# Nanobody edits against an archaeal HxlR-like helix-turn-helix protein

A site that mixes nonpolar and charged side chains poses a problem of balance: a binder must cover the greasy surface without cutting charges off from water or a partner. Here the site lies on an archaeal HxlR-like helix-turn-helix protein, and the binder is a nanobody. All structures and outcomes are computed, and none comes from an assay.

Target sequence: MNNPSSCAAQDALSLVSKKWLLLALNSIAVYGTSRYNQLLERLSPISPKGLADVLKLMEDNGLIYKSRNKDSVGYAITSKGSDLDKAALPLLKWSRPFCKDEECSLAVEIDGQLSKSHISK

Starting nanobody: QVQLQESGGGLVQPGGSLRLSCAASGSIFIPDWMGWYRQVPGKERELVATISNSGKEDFADSARGRFTISRGNAKNTVYLQMNNLKPEDTAVYYCWSLTDEEGIEETWGQGTQVTVSS

The two are predicted to dock like this:
Amino acid sequence: MNNPSSCAAQDALSLVSKKWLLLALNSIAVYGTSRYNQLLERLSPISPKGLADVLKLMEDNGLIYKSRNKDSVGYAITSKGSDLDKAALPLLKWSRPFCKDEECSLAVEIDGQLSKSHISK
Amino acid sequence: QVQLQESGGGLVQPGGSLRLSCAASGSIFIPDWMGWYRQVPGKERELVATISNSGKEDFADSARGRFTISRGNAKNTVYLQMNNLKPEDTAVYYCWSLTDEEGIEETWGQGTQVTVSS
């Protein structure tokens, strides 16, 4: 029987509570392999350092990796990252009504994410 | 592997100006972003201004309009011109660089004190 320790669960929940992390992950999931400056533009008003911190954290935790394929250079989502993005989608959808102006709205298309999900009702 | 050398801090009167300089060395890659953060004791380090290797700039609201940022011709040096300085600008100013060639690498300078005495 695998009961994760409270430390392991705390680490996982701490990871997803980092500012911008779920939104950055979703941006890569929706748009595919993305370069740093593309993500920076999509996730305005995130700062350059803020994005760098989130990307490193996601990479260190195996959610994304740096692809060096000539046709797809940038940050690409892993299977683990894709699983997390899908698991987080209801939370992202729930959070949309709290954004009352464009400052909370990112360029990431949540509706497009839902239309691509294989987890239908 | 990137090393940052800062200069230009000091003591000025309110309304005065200072110019901070920072040079990156120790890498063949030009940093994608360079810039300045500042820290008041007991508080977290905060953005002042950054500039990309293509010249895109990002400023904290407190710096916008009073400060300008630029990179040298070789793009391994960043300058912060600070005008109309106020006592609340007193802080340690840290040079920051980011390179994204083989993964994200950040580098910080040792910090230079800026003091604006009233």

Numbering is sequential along each chain, not by an antibody scheme. The starting binder rests Trp33 of CDR1 against the target's Leu40 and Pro48, while its framework residues Tyr37 and Trp108 flank the target's Lys49. CDR3 supplies the other main contacts. Every edit is made in the binder, and each round is compared with the parent sequence, the best design so far.

## Round 1

Swapped into the parent sequence, tryptophan 33 to leucine, aspartate 58 to tryptophan and glutamate 101 to aspartate are predicted to impair binding severely. In the parent, Trp33 covers the target's Leu40 and Pro48, Asp58 in CDR2 grazes Ser47 and Pro48, and Glu101 in CDR3 grazes Arg68. The variant cannot be placed reliably on the target. Trp33 has the most contact to lose, but this round cannot separate the edits.

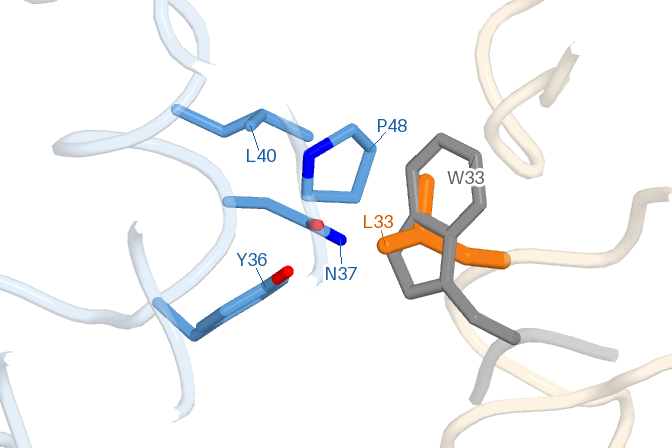
Tryptophan 33 to leucine near the target's Tyr36, Asn37, Leu40 and Pro48, with the old side chain gray, the new one orange and target residues blue. The close-ups each come from a single predicted structure, whose polar contacts are dashed; only those that persist from model to model count as bonds in the text.

## Round 2

Isoleucine 104 to glutamate appears highly detrimental to predicted binding. Ile104 in CDR3 sits against the target's Ala52, Leu55 and Tyr75, and with glutamate no dependable complex emerges. The likely cost is that of bringing a carboxylate out of water into largely nonpolar surroundings.

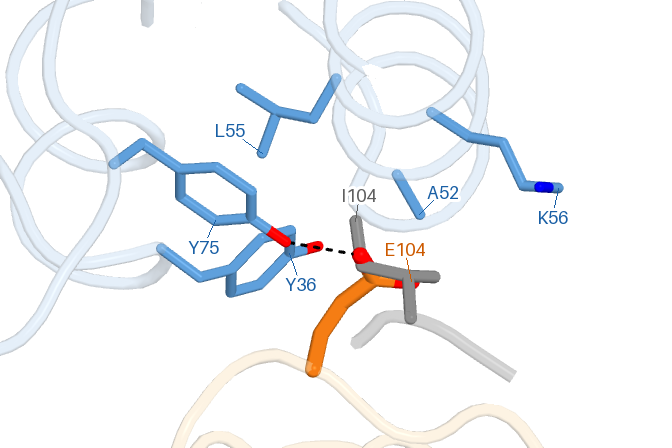
Isoleucine 104 to glutamate beside the target's Tyr36, Ala52, Leu55, Lys56 and Tyr75.

## Round 3

The leucine 98 to tyrosine variant is predicted to bind the target less well. Leu98 in CDR3 leans on the ring of the target's Tyr36, whereas the variant's position is uncertain. A longer, rigid aromatic side chain may fit poorly in a space that accommodates leucine.

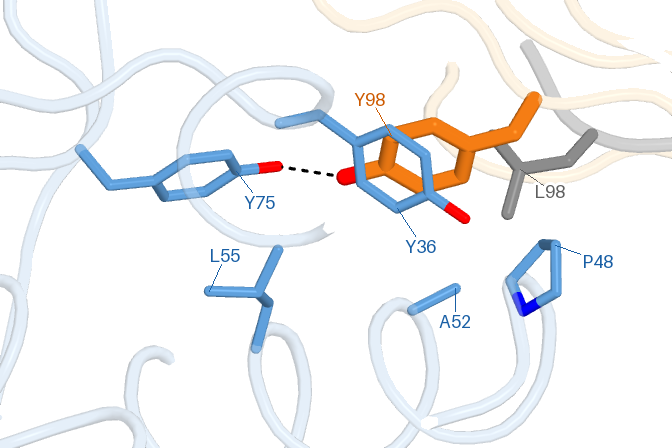
Leucine 98 to tyrosine among the target's Tyr36, Pro48, Ala52, Leu55 and Tyr75.

## Round 4

With tryptophan 96 to phenylalanine, leucine 98 to glutamate and glycine 103 to serine, the binder is expected to bind far less avidly. Of these CDR3 residues, Trp96 lies against the target's Pro48 and Lys49, Leu98 meets Tyr36, and Gly103 just reaches Lys66. No trustworthy binding mode remains. The smaller ring at 96 and the new charge at 98 could each undermine nonpolar contact.

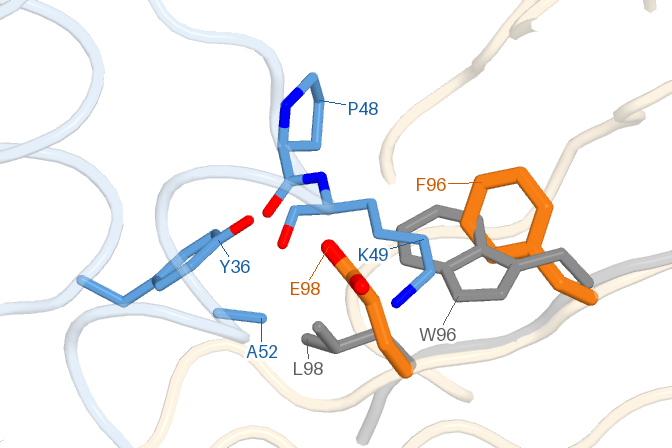
Leucine 98 to glutamate and tryptophan 96 to phenylalanine, overlaid on the parent's pose near the target's Tyr36, Pro48, Lys49 and Ala52.

## Round 5

Tryptophan 33 to leucine, on its own, makes for a much worse predicted binder. The indole covers the target's Leu40 and Pro48, and without it the nanobody has no reliable placement. Leucine is also hydrophobic, so the broad, flat face of the ring is probably what matters. This edit is sufficient to account for round 1, although the other edits there are not thereby shown to be harmless.

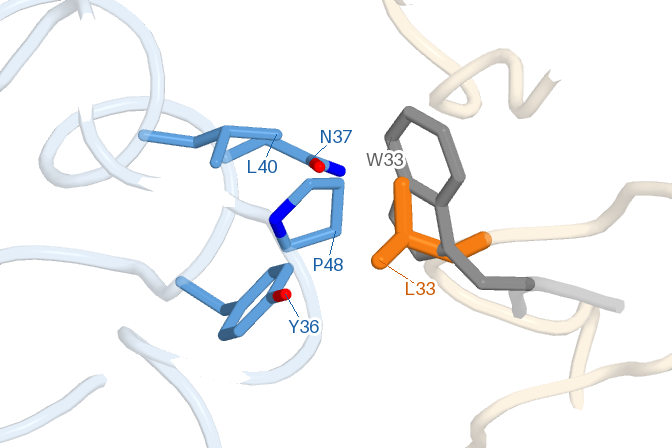
Tryptophan 33 to leucine next to the target's Tyr36, Asn37, Leu40 and Pro48.

## Round 6

Glutamate 101 to lysine yields a probable improvement in modelled binding. Glu101 makes only glancing contact with the target's Arg68, and Lys101 makes equally faint contact with Val73. These contacts do not explain the gain. Lys101 enters the parent sequence.

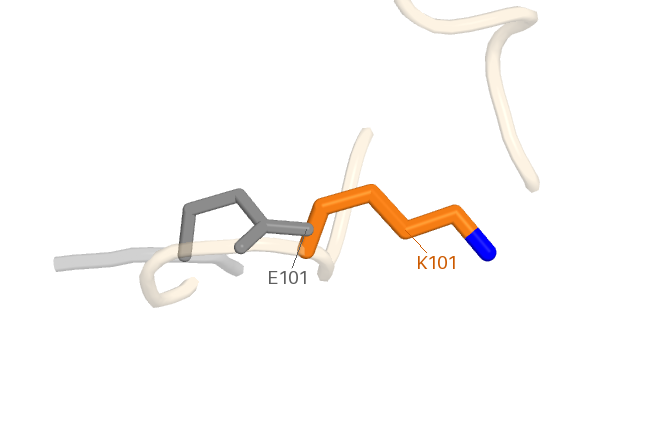
Glutamate 101 to lysine, with no target residue close enough to be drawn.

## Round 7

Introduced into the new parent, leucine 98 to alanine sharply impairs predicted binding. Leu98 rests on the target's Tyr36, and the alanine variant cannot be positioned with any certainty. A methyl group is probably too short to maintain that contact. Together with round 3, this suggests that position 98 needs a side chain of intermediate size.

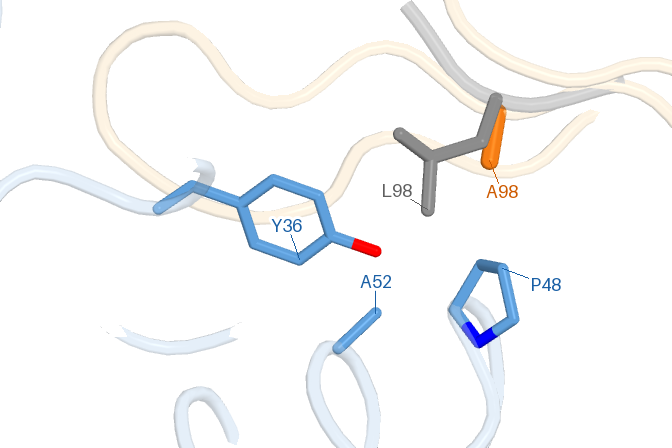
Leucine 98 to alanine, overlaid on the parent's pose near the target's Tyr36, Pro48 and Ala52.

## Round 8

Glycine 103 to phenylalanine appears beneficial to computed binding. Gly103 only brushes the target's Val73, but the phenyl ring lies across Lys66, Arg68, Val73, Gly74 and Tyr75, a surface of strand and loop. Lysine and arginine have hydrocarbon stems that can support a ring while their charged ends stay in water, which may explain the fit.

Nearby binder residues also gain contacts: Asp100 hydrogen-bonds to the target's Asn37, Glu102 meets Val73, and Ile104 forms a backbone hydrogen bond with Tyr75. Phe103 is carried forward.

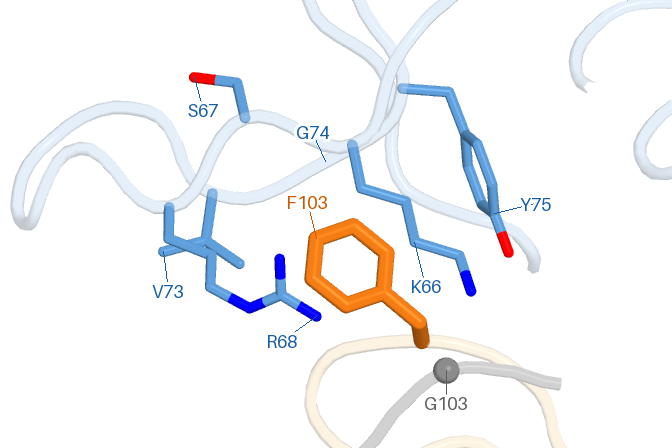
Glycine 103 to phenylalanine against the target's Lys66, Ser67, Arg68, Val73, Gly74 and Tyr75.

## Round 9

A variant with aspartate 100 to isoleucine, phenylalanine 103 to isoleucine and isoleucine 104 to leucine is predicted to bind much worse. Ile100 still contacts the target's Tyr36 but cannot make the aspartate's hydrogen bond to Asn37. Ile103 gives up the ring's broad footprint and merely grazes Lys66. Leu104 stays against Tyr36 and Ala52 but loses the backbone hydrogen bond with Tyr75.

The binder's Leu98 gains contact with the target's Ala52, while Glu102 leaves Val73. The largest loss of contact is at 103, though no edit is isolated.

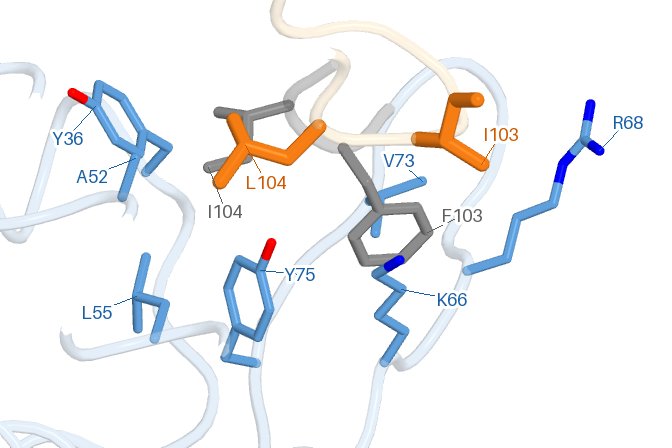
Isoleucine 104 to leucine and phenylalanine 103 to isoleucine near the target's Tyr36, Ala52, Lys66, Arg68, Val73 and Tyr75.

## Round 10

With glutamate 102 to tryptophan, the binder may well bind far less avidly, according to the prediction. Glu102 forms a salt bridge with the target's Arg68 and contacts Val73. Tryptophan keeps only the Val73 contact, and the neighboring Phe103 loses its own hold on that valine. In this arrangement of the loop, the indole seems to sacrifice a charge pair and disturb its neighbor without finding new surface.

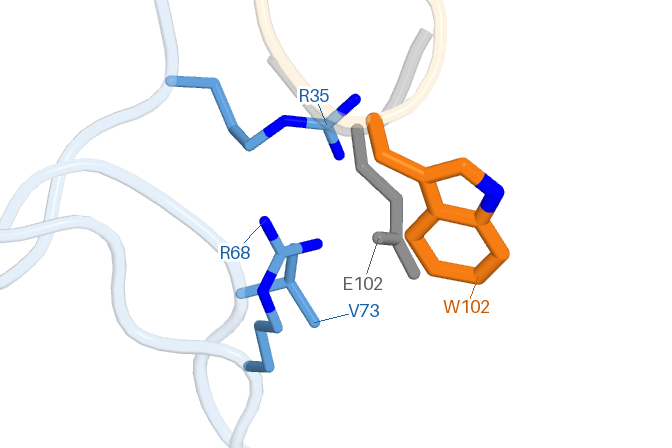
Glutamate 102 to tryptophan near the target's Arg35, Arg68 and Val73.

## Round 11

Together, leucine 98 to isoleucine, glutamate 102 to tryptophan and isoleucine 104 to glycine make for a better predicted binder. Ile98 preserves the contact with the target's Tyr36. Gly104 only skims Tyr36 and Ala52, giving up the isoleucine's close fit and its backbone hydrogen bond with Tyr75. Trp102 again lacks the Arg68 salt bridge, but now lies against Arg35 as well as Val73 and forms a main-chain hydrogen bond with Tyr36.

The binder's Lys101 settles against the target's Asn37 and pairs backbone to backbone with Tyr36 and Asn37, while Asp100 releases its hold on them. Glycine's flexibility may permit this rearrangement, which could explain why Trp102 is accommodated here and not in round 10. The gain belongs to the combination, and all three edits enter the parent sequence.

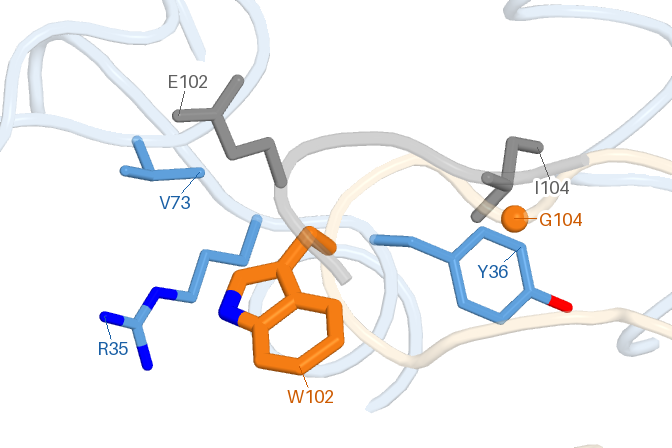
Glutamate 102 to tryptophan and isoleucine 104 to glycine near the target's Arg35, Tyr36 and Val73, with the old binder overlaid on the new pose.

## Round 12

For aspartate 100 to threonine, glycine 104 to phenylalanine and glutamate 106 to aspartate, the predicted outcome is a large impairment. Thr100 turns a faint contact with the target's Tyr36 into a close one and hydrogen-bonds to Asn37. Phe104 fills the space by Tyr36, Ala52 and Leu55 and forms a backbone hydrogen bond with Tyr75.

However, the binder's Lys101 loses its pairing with the target's Tyr36 and Asn37. The shorter Asp106 also lets go of the target, forfeiting the glutamate's salt bridge with Lys49 and its contact with Ala52. These losses apparently outweigh the new contacts, though the cause cannot be assigned to one edit.

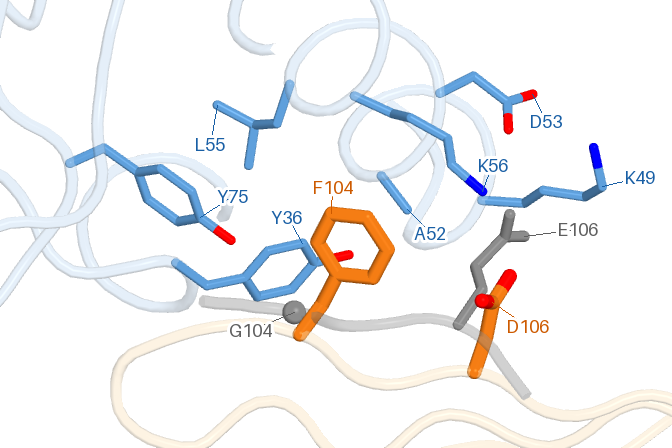
Glycine 104 to phenylalanine and glutamate 106 to aspartate near the target's Tyr36, Lys49, Ala52, Asp53, Leu55 and Tyr75.

## Round 13

Swapped into the parent sequence, asparagine 53 to serine, tryptophan 102 to glutamate and phenylalanine 103 to glycine impair modelled binding. Position 53, in CDR2, makes no persistent contact with either side chain. Glu102 only grazes the target's Val73, losing the Arg35 contact and the main-chain bond with Tyr36. Gly103 retains a backbone hydrogen bond with Tyr75 but vacates the surface under the ring.

The binder shifts, and its Lys101 separates from the target's Tyr36 and Asn37. New polar links, from the binder's Asp32 to Asn37 and from Asp100 to Arg35 and the Tyr36 backbone, evidently do not compensate.

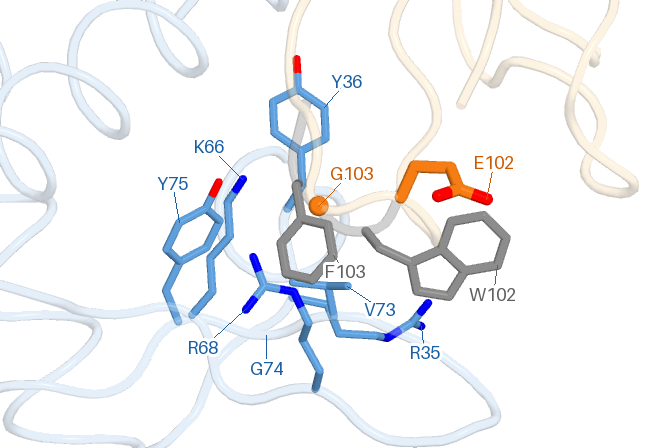
Phenylalanine 103 to glycine and tryptophan 102 to glutamate near the target's Arg35, Tyr36, Lys66, Arg68, Val73 and Tyr75.

## Round 14

Phenylalanine 103 to glycine alone appears detrimental to predicted binding. The backbone hydrogen bond with the target's Tyr75 survives, but the ring's contacts with Lys66, Arg68 and Val73 through Tyr75 disappear. The binder's Lys101 again parts from Tyr36 and Asn37.

In exchange, the binder's Asp32 bonds to the target's Asn37, Ile98 reaches Pro48, and Asp100 pairs with Arg35. This edit could thus account for round 13, and it suggests that the ring both covers surface and steadies the loop.

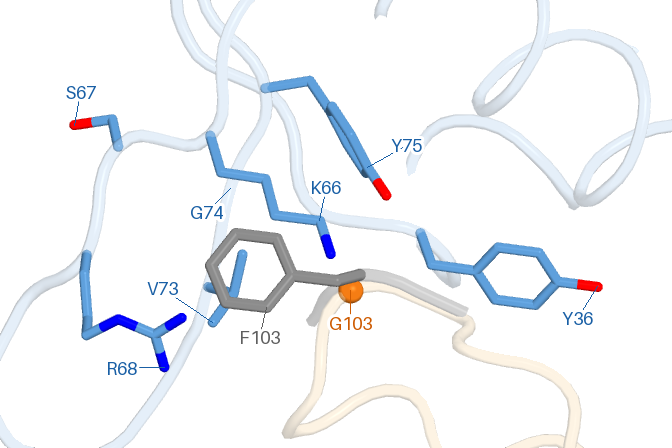
Phenylalanine 103 to glycine beside the target's Tyr36, Lys66, Arg68, Val73, Gly74 and Tyr75.

## Round 15

The glutamate 106 to glutamine variant is expected to bind about as well as the parent. Glu106 in CDR3 forms a salt bridge with the target's Lys49 but lies close to the like-charged Asp53. Glutamine gives up the bridge, hydrogen-bonds to Asp53 and keeps the contact with Ala52. Lost attraction and relieved repulsion plausibly cancel, and the parent retains Glu106.

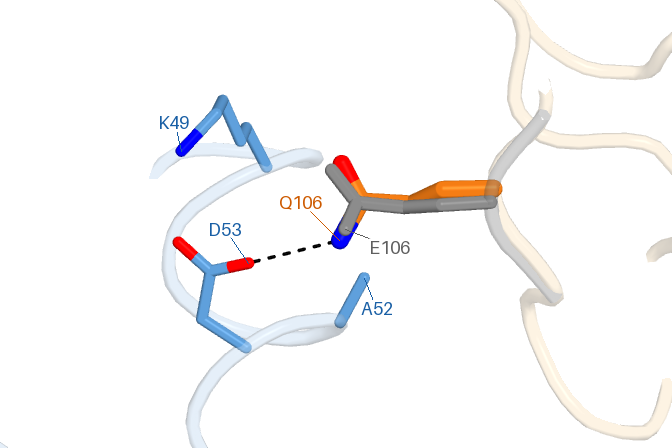
Glutamate 106 to glutamine near the target's Lys49, Ala52 and Asp53.

## Round 16

With tryptophan 102 to glutamate, the binder is predicted to bind much as before. Glutamate replaces the indole's contact against the target's Arg35 with a salt bridge, and preserves both the Val73 contact and the main-chain bond with Tyr36. The rearranged loop therefore seems to accept either way of engaging the arginine, so the indole is unlikely to be the source of the gain in round 11. The parent keeps Trp102.

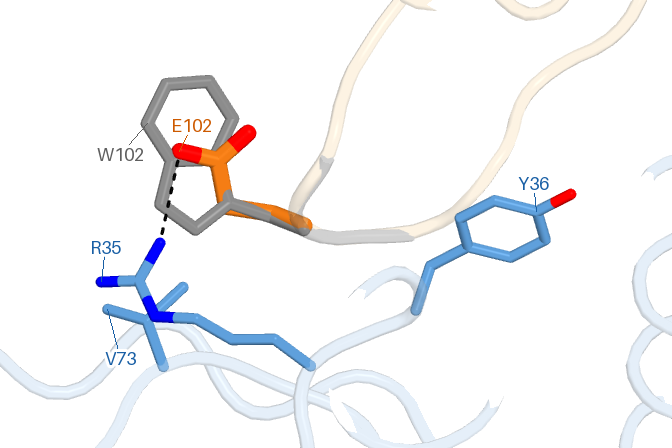
Tryptophan 102 to glutamate near the target's Arg35, Tyr36 and Val73.

## Round 17

Tryptophan 96 to tyrosine, phenylalanine 103 to valine and glutamate 105 to valine make for a far worse predicted binder. In the parent, Trp96 covers the target's Pro48 and Lys49, Phe103 spans the surface between Lys66 and Tyr75, and Glu105 in CDR3 forms a salt bridge with Lys66. The variant has no dependable placement. Two aromatic contacts and a charge pair are altered at once, and their shares of the loss are unknown.

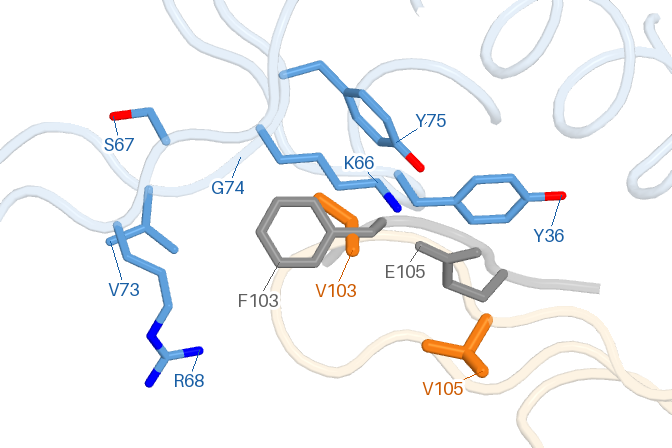
Phenylalanine 103 to valine and glutamate 105 to valine near the target's Tyr36, Lys66, Arg68, Val73 and Tyr75.

## The best design

The best design comes from round 11. It carries Ile98, Lys101, Trp102, Phe103 and Gly104, all in CDR3. Its interface is modelled with confidence, and it is predicted to bind far better than the starting nanobody.

Final nanobody: QVQLQESGGGLVQPGGSLRLSCAASGSIFIPDWMGWYRQVPGKERELVATISNSGKEDFADSARGRFTISRGNAKNTVYLQMNNLKPEDTAVYYCWSITDKWFGEETWGQGTQVTVSS

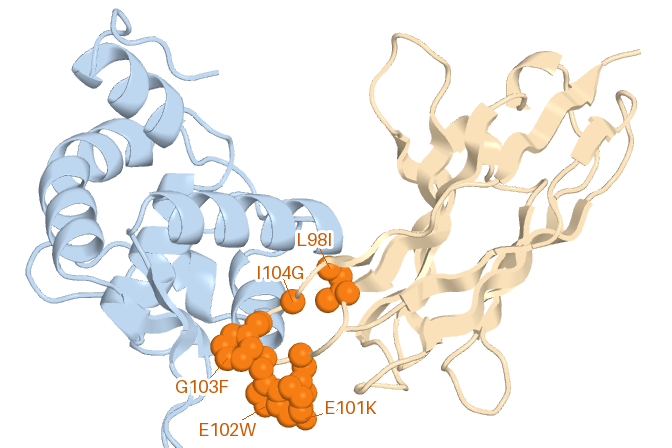
The whole final complex, with the target pale blue, the binder pale orange and side chains that differ from the start as orange spheres.

## What this target wants from a binder

The predictions favor broad aromatic side chains at separate anchor points: Trp33 over the target's Leu40 and Pro48, and Phe103 on the surface formed by Lys66, Arg68 and Val73 through Tyr75. The binder's Trp96, Tyr37 and Trp108 surround the target's Lys49, although none is tested alone. Position 98 suits a medium-sized aliphatic residue, leucine or isoleucine, against the target's Tyr36.

They also favor a CDR3 whose backbone at 101 and 102 pairs with the target's Tyr36 and Asn37, an arrangement seen with Lys101 and Gly104. In that setting, position 102 accepts tryptophan or glutamate beside the target's Arg35, and position 106 accepts glutamate or glutamine between Lys49 and Asp53. The binder's Glu105 offers a complementary charge to the target's Lys66.

The predictions disfavor shrinking the rings at 33 or 103, placing alanine or tyrosine at 98, and putting a carboxylate at 104. They also caution against judging a loop edit without its neighbors, since tryptophan at 102 is costly in one arrangement of CDR3 and tolerated in another.